Fitting a helical minibinder to a cullin surface

How does a binder cover a hydrophobic patch while accommodating the charges around it? This site, on a Mycolicibacterium protein annotated as a cullin (an E3 ubiquitin ligase subunit), mixes leucine, valine and aromatic side chains, which favor burial, with arginine and aspartate, which need water or polar partners.

The target sequence is: MDALMNARPFSTEDVALLAKRYRGARGLQRLRTALPLVDGGAESPRETWLRLLFVDAGLPYPTTQYVVLDESGRYVRRLDMVWEEFRVGAEYDGEQHLTSRGQYVLDVQVSRVLQRLGWHVIHVIKEDWPTEVVAEARTALLARGWRPRK

The starting binder, 67 residues long, is: HSPELRADINRLRALRVVYSVLAEMGAEFIEEGDPENEEYIEEVRDLMRRAVRHIRRTIRRIRRRLQ

All structures and binding effects here are computed predictions, with no experimental measurement behind them. Each step makes substitutions in the parent, meaning the best design so far.

The first step is E24Q, in the binder's first helix, where Glu24 forms a salt bridge with target Arg30. Under this substitution, predicted affinity moves upward, and the variant becomes the parent. Gln24 hydrogen bonds to target Tyr22 instead, while binder Arg11 gains contact with target Val38, and binder Arg50 and Arg53 with target Arg8. The benefit may come from this wider adjustment.

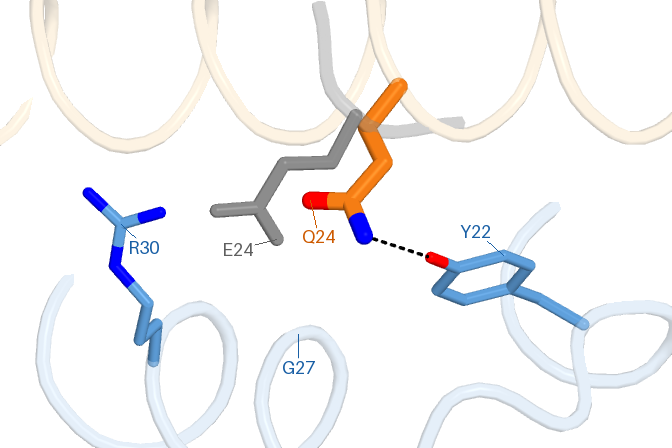
E24Q beside target Tyr22, Gly27 and Arg30, with the old side chain gray, the new one orange and target residues blue. Dashes in these pictures mark polar contacts in a single prediction; the text follows the consensus of the predictions, so the two can differ.

Next come M25V and R53Y. Binder Met25 rests against target Leu18, Ala19 and Tyr22, and Arg53, in the second helix, hydrogen bonds to the backbone of target Arg8. The computed binding call is a large loss. The variant cannot be placed reliably on the target. Valine may lack methionine's reach, although either substitution could be responsible.

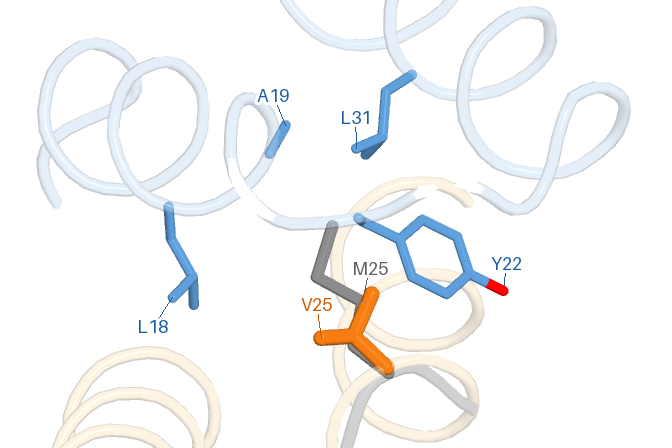
M25V laid onto the parent's pose, near target Leu18, Ala19, Tyr22 and Leu31.

A14M and V18M lengthen two side chains on the first helix. Ala14 touches target Ala34 and Leu37, and Val18 touches target Val15, Leu31 and Leu35. Predicted binding is far worse than the parent's. No dependable bound arrangement emerges, perhaps because the methionines need more room than this surface offers.

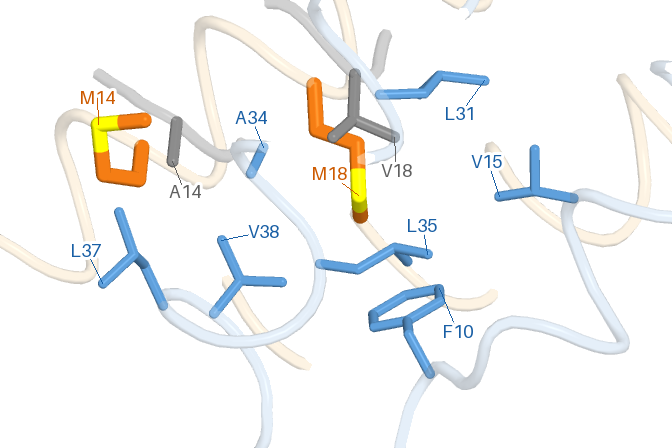
A14M and V18M among target Val15, Leu31, Ala34, Leu35 and Leu37.

V17A trims a first-helix valine that lies against target Arg30 and Ala34. With it in place, the binder is predicted to underperform the parent badly. Its position on the target becomes uncertain. Because this substitution comes alone, it suggests that valine's branches supply packing that alanine's methyl group cannot.

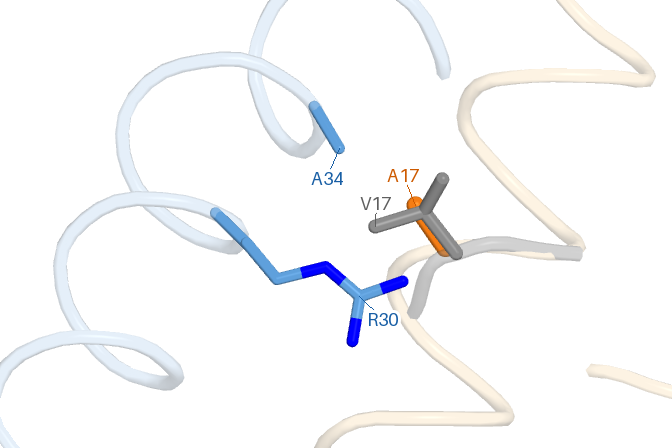
V17A laid onto the parent's pose, beside target Arg30 and Ala34.

V18I and F29W enlarge binder Val18, which contacts target Val15, Leu31 and Leu35, and binder Phe29, which contacts target Arg21. Modelled affinity rises, and both are carried forward. Ile18 keeps those neighbors and adds target Ala34, while Trp29 spans target Leu18, Arg21 and Tyr22. The broader coverage plausibly outweighs the contacts that binder Met25 and Val44 lose, but the credit cannot be divided between the substitutions.

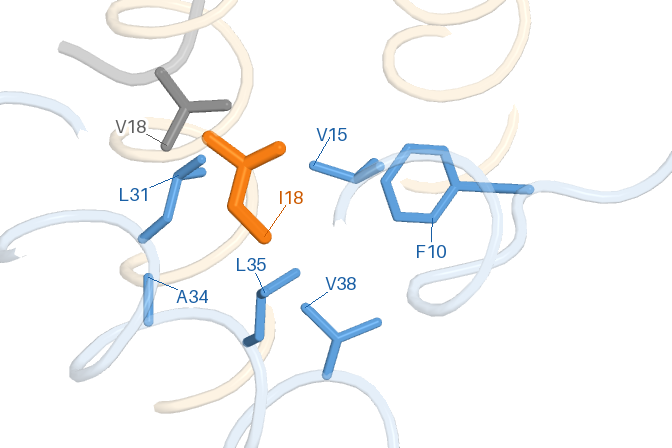
V18I among target Val15, Leu31, Ala34 and Leu35.

The following step pairs V17I, at the valine facing target Arg30 and Ala34, with W29K, at the tryptophan covering target Leu18, Arg21 and Tyr22. The prediction is a large loss of binding. Ile17 keeps the valine's partners, but Lys29 only grazes target Arg21, and binder Tyr40 trades its hydrogen bond to that arginine for one to the backbone of target Leu18. Replacing a broad ring with a positive charge beside an arginine is the likelier cause.

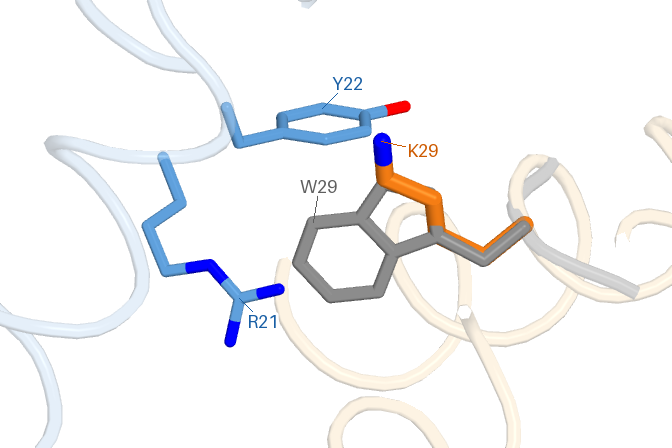
W29K near target Arg21 and Tyr22, with the parent laid onto the new pose.

R11F and A14R alter binder Arg11, which touches target Val38 and hydrogen bonds to its backbone, and binder Ala14, next to target Ala34 and Leu37. Computed binding is much weaker than the parent's. The model gives no trustworthy complex. Phenylalanine's side chain cannot make that hydrogen bond, and arginine may crowd position 14.

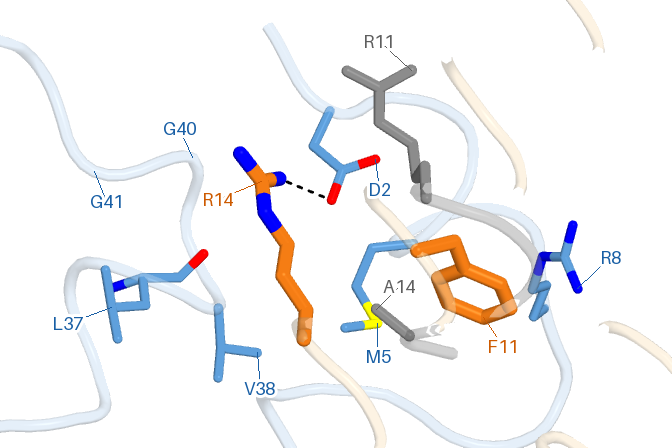
R11F and A14R near target Met5, Arg8, Leu37 and Val38.

E4K and R6K change residues early in the first helix, neither in steady contact with the target. With both in place, the binder is expected to match the parent, which is retained. The lysines also find no lasting partner. A salt bridge between binder Asp46 and target Arg8 disappears, apparently at little cost.

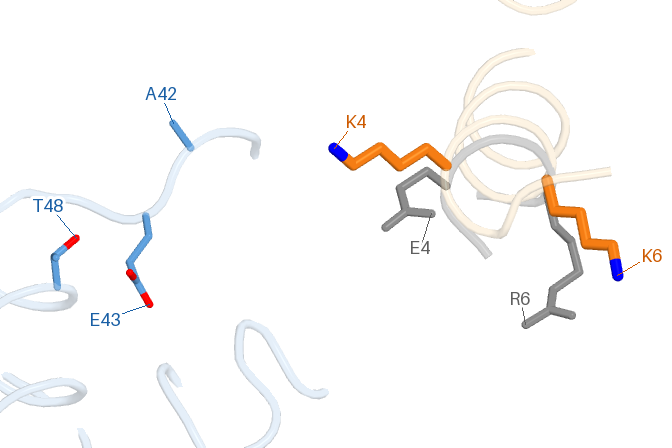
E4K and R6K, shown with target Ala42, Glu43 and Thr48.

A14K comes with R53N. Binder Ala14 adjoins target Ala34 and Leu37, while binder Arg53 now touches target Ala7 and hydrogen bonds to the backbone of target Asn6. Predicted affinity drops sharply. No clear binding mode remains. Crowding at position 14 is again plausible, though losing Arg53 could also matter.

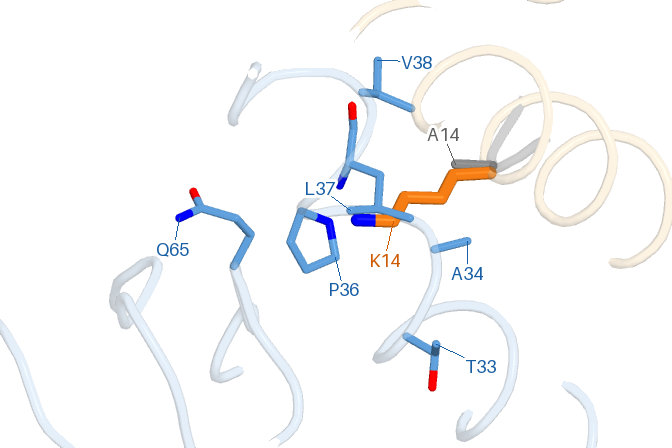
A14K laid onto the parent's pose, near target Ala34, Leu37 and Val38.

M25L replaces the binder methionine lying against target Leu18 and Tyr22. The computed call is a large loss, and the binder's placement is unresolved. Leucine is hydrophobic and similar in size, so shape probably matters: like the valine tried earlier, it branches where methionine is slender and flexible.

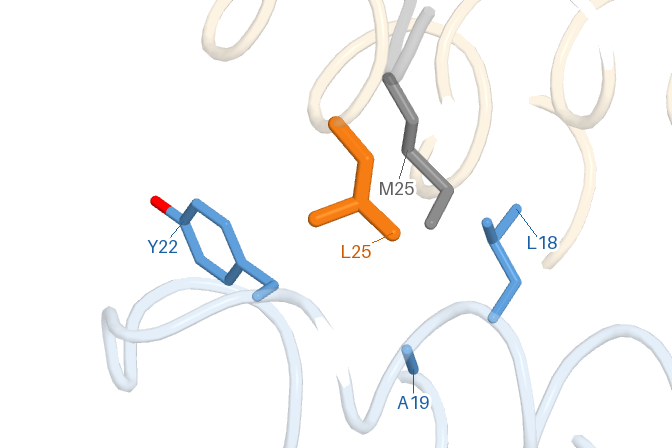
M25L beside target Leu18, Ala19 and Tyr22.

A14G removes the methyl group facing target Ala34 and Leu37, and S20Q extends a first-helix serine that hardly reaches target Arg30. Predicted binding is better than the parent's, so both are kept. Gly14 skims target Ala34, Leu37 and Val38, Gln20 hydrogen bonds to target Arg30, and binder Ile18 now meets target Phe10. The new bond, a closer fit of the helix, or both may explain the gain.

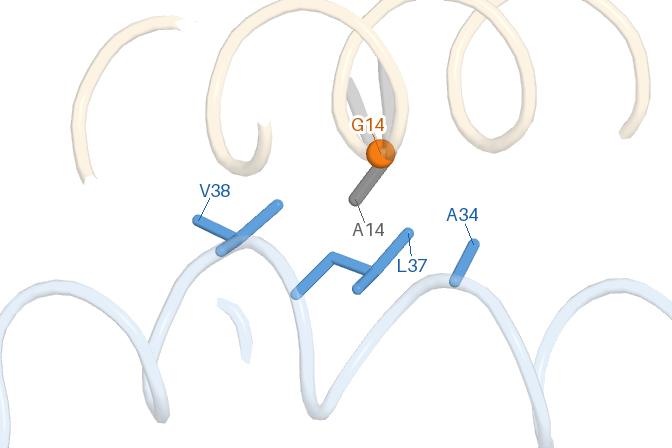
A14G opposite target Ala34, Leu37 and Val38.

H1M changes the binder's amino-terminal histidine, which has no stable target contact. In the prediction, the variant appears to match the parent and is set aside. Met1 is equally unengaged, which likely explains the result.

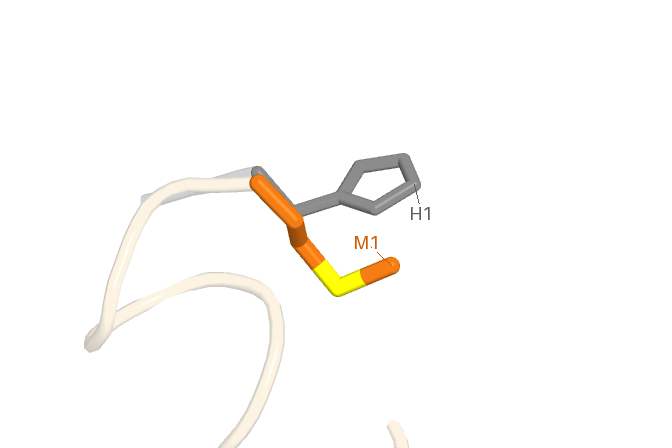
H1M with the parent laid onto the new pose and no target residue close enough to draw.

Y40F and R50S fall in the second helix. Tyr40 touches target Leu18 and Arg21, hydrogen bonding to the latter. Arg50 lies against target Phe10 and the like-charged Arg8, hydrogen bonds to the backbone of target Pro9 and forms a salt bridge with target Asp14. Predicted affinity hardly moves, and the parent stays. Phe40 preserves the packing, while Ser50 retains only target Phe10. New contacts from binder His54 to target Pro9 and binder Arg57 to target Asn6 may offset the lost bonds.

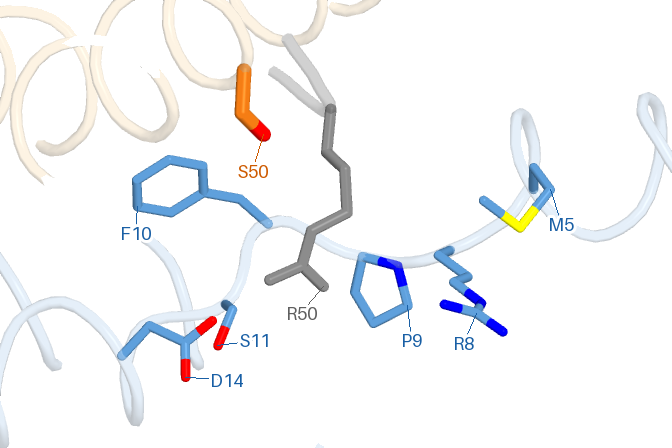
R50S near target Arg8, Pro9, Phe10 and Asp14.

V17T changes the binder valine beside target Arg30 and Ala34, and R57E reverses a second-helix charge with no steady partner. The computed call is essentially no change, and neither is adopted. Thr17 keeps the same neighbors, and Glu57 remains free. Threonine's valine-like shape probably preserves the packing that alanine could not.

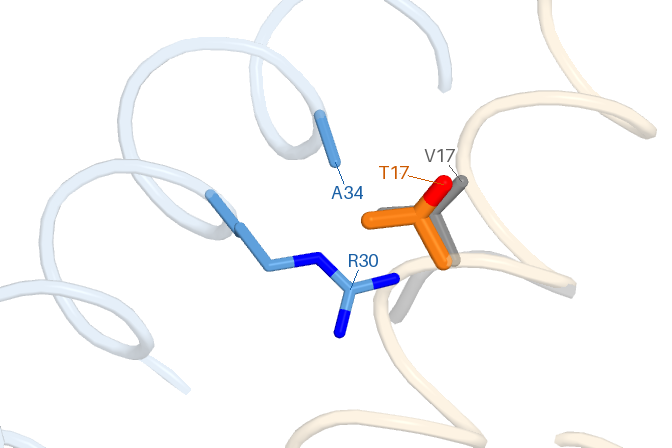
V17T against target Arg30 and Ala34.

V21I and R50E involve both helices. Val21 sits against target Gly27, Arg30 and Leu31, and Arg50 engages target Arg8, Pro9, Phe10 and Asp14. Modelled binding is worse than the parent's. Ile21 holds the valine's contacts, but binder Ile18 loses target Leu31 and Ala34, and Glu50 keeps only target Phe10. Despite added contacts from binder Met25 and His54, extra bulk may shift the first helix, or target Asp14 may repel the glutamate.

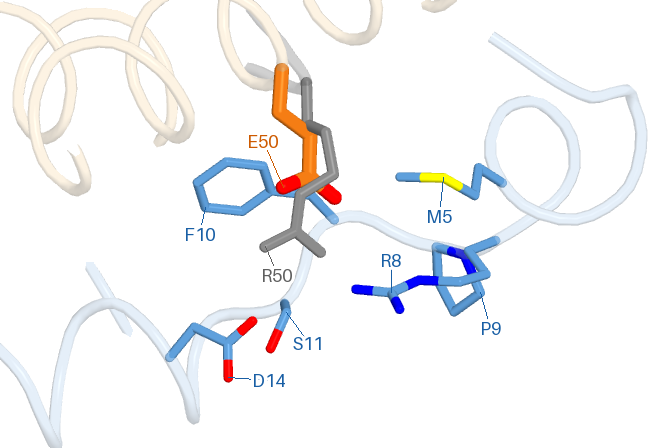
R50E near target Arg8, Pro9, Phe10 and Asp14.

V17T now accompanies Q24E. Binder Val17 faces target Arg30 and Ala34, and Gln24 in this parent only brushes target Tyr22. The variant is predicted to match the parent, which stands. Thr17 again preserves the packing, and Glu24 restores the salt bridge to target Arg30. Glutamine's earlier advantage may therefore depend on its surroundings.

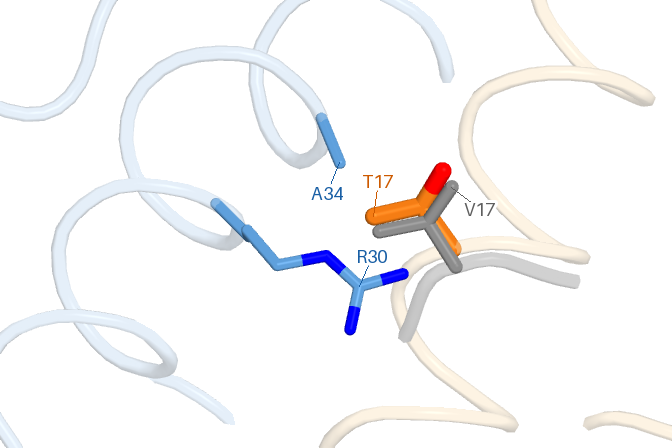
V17T beside target Arg30 and Ala34.

D46E and R50Y replace binder Asp46, in marginal contact with target Arg8, and binder Arg50, with its links to target Arg8, Pro9, Phe10 and Asp14. Computed affinity moves downward. Glu46 has no stable partner, and Tyr50 touches only target Phe10. The serine variant shed the same polar bonds without penalty, so those lost contacts alone do not explain the decline.

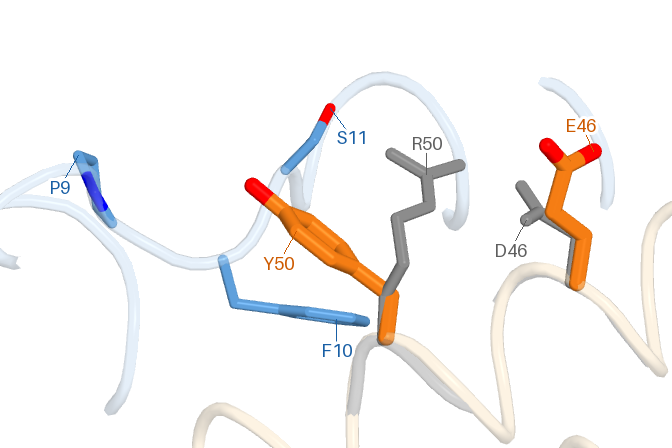
R50Y and D46E with target Pro9, Phe10 and Ser11, the parent laid onto the new pose.

The best design carries A14G, V18I, S20Q, E24Q and F29W. Its interface is modelled with confidence, and it is predicted to bind far better than the starting binder.

Its sequence is: HSPELRADINRLRGLRVIYQVLAQMGAEWIEEGDPENEEYIEEVRDLMRRAVRHIRRTIRRIRRRLQ

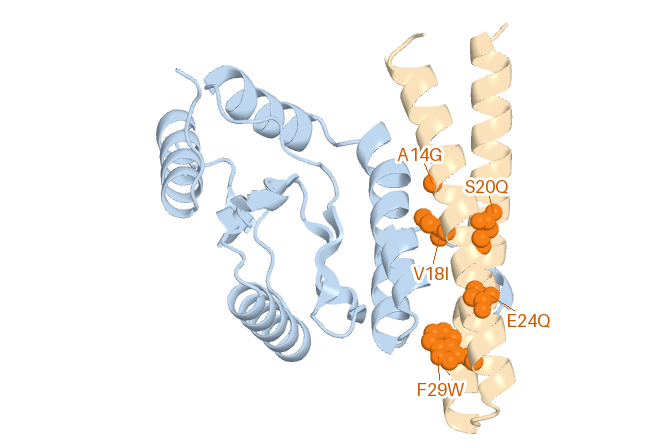
The whole final complex, with the target pale blue, the binder pale orange and side chains that differ from the start as orange spheres.

Against this target, the predictions favor a closely fitted first helix on the binder: a tiny residue at 14, valine or the similarly shaped threonine at 17, isoleucine at 18, valine at 21, methionine at 25 and a broad aromatic ring at 29. Glutamine at 20 offers target Arg30 a polar partner, while position 24 accepts glutamine or glutamate in the improved setting. Several of these preferences rest on paired substitutions.

On the second helix, the favored design sets an aromatic ring at 40 against target Leu18 and Arg21, Leu47 against target Asp14 and Val15, and Arg50, Ala51 and His54 around target Phe10, with serine tolerated at 50 alongside Y40F. The predictions argue most directly against alanine at 17 and leucine at 25. Less directly, they discourage long side chains at 14, lysine at 29, and glutamate or tyrosine at 50.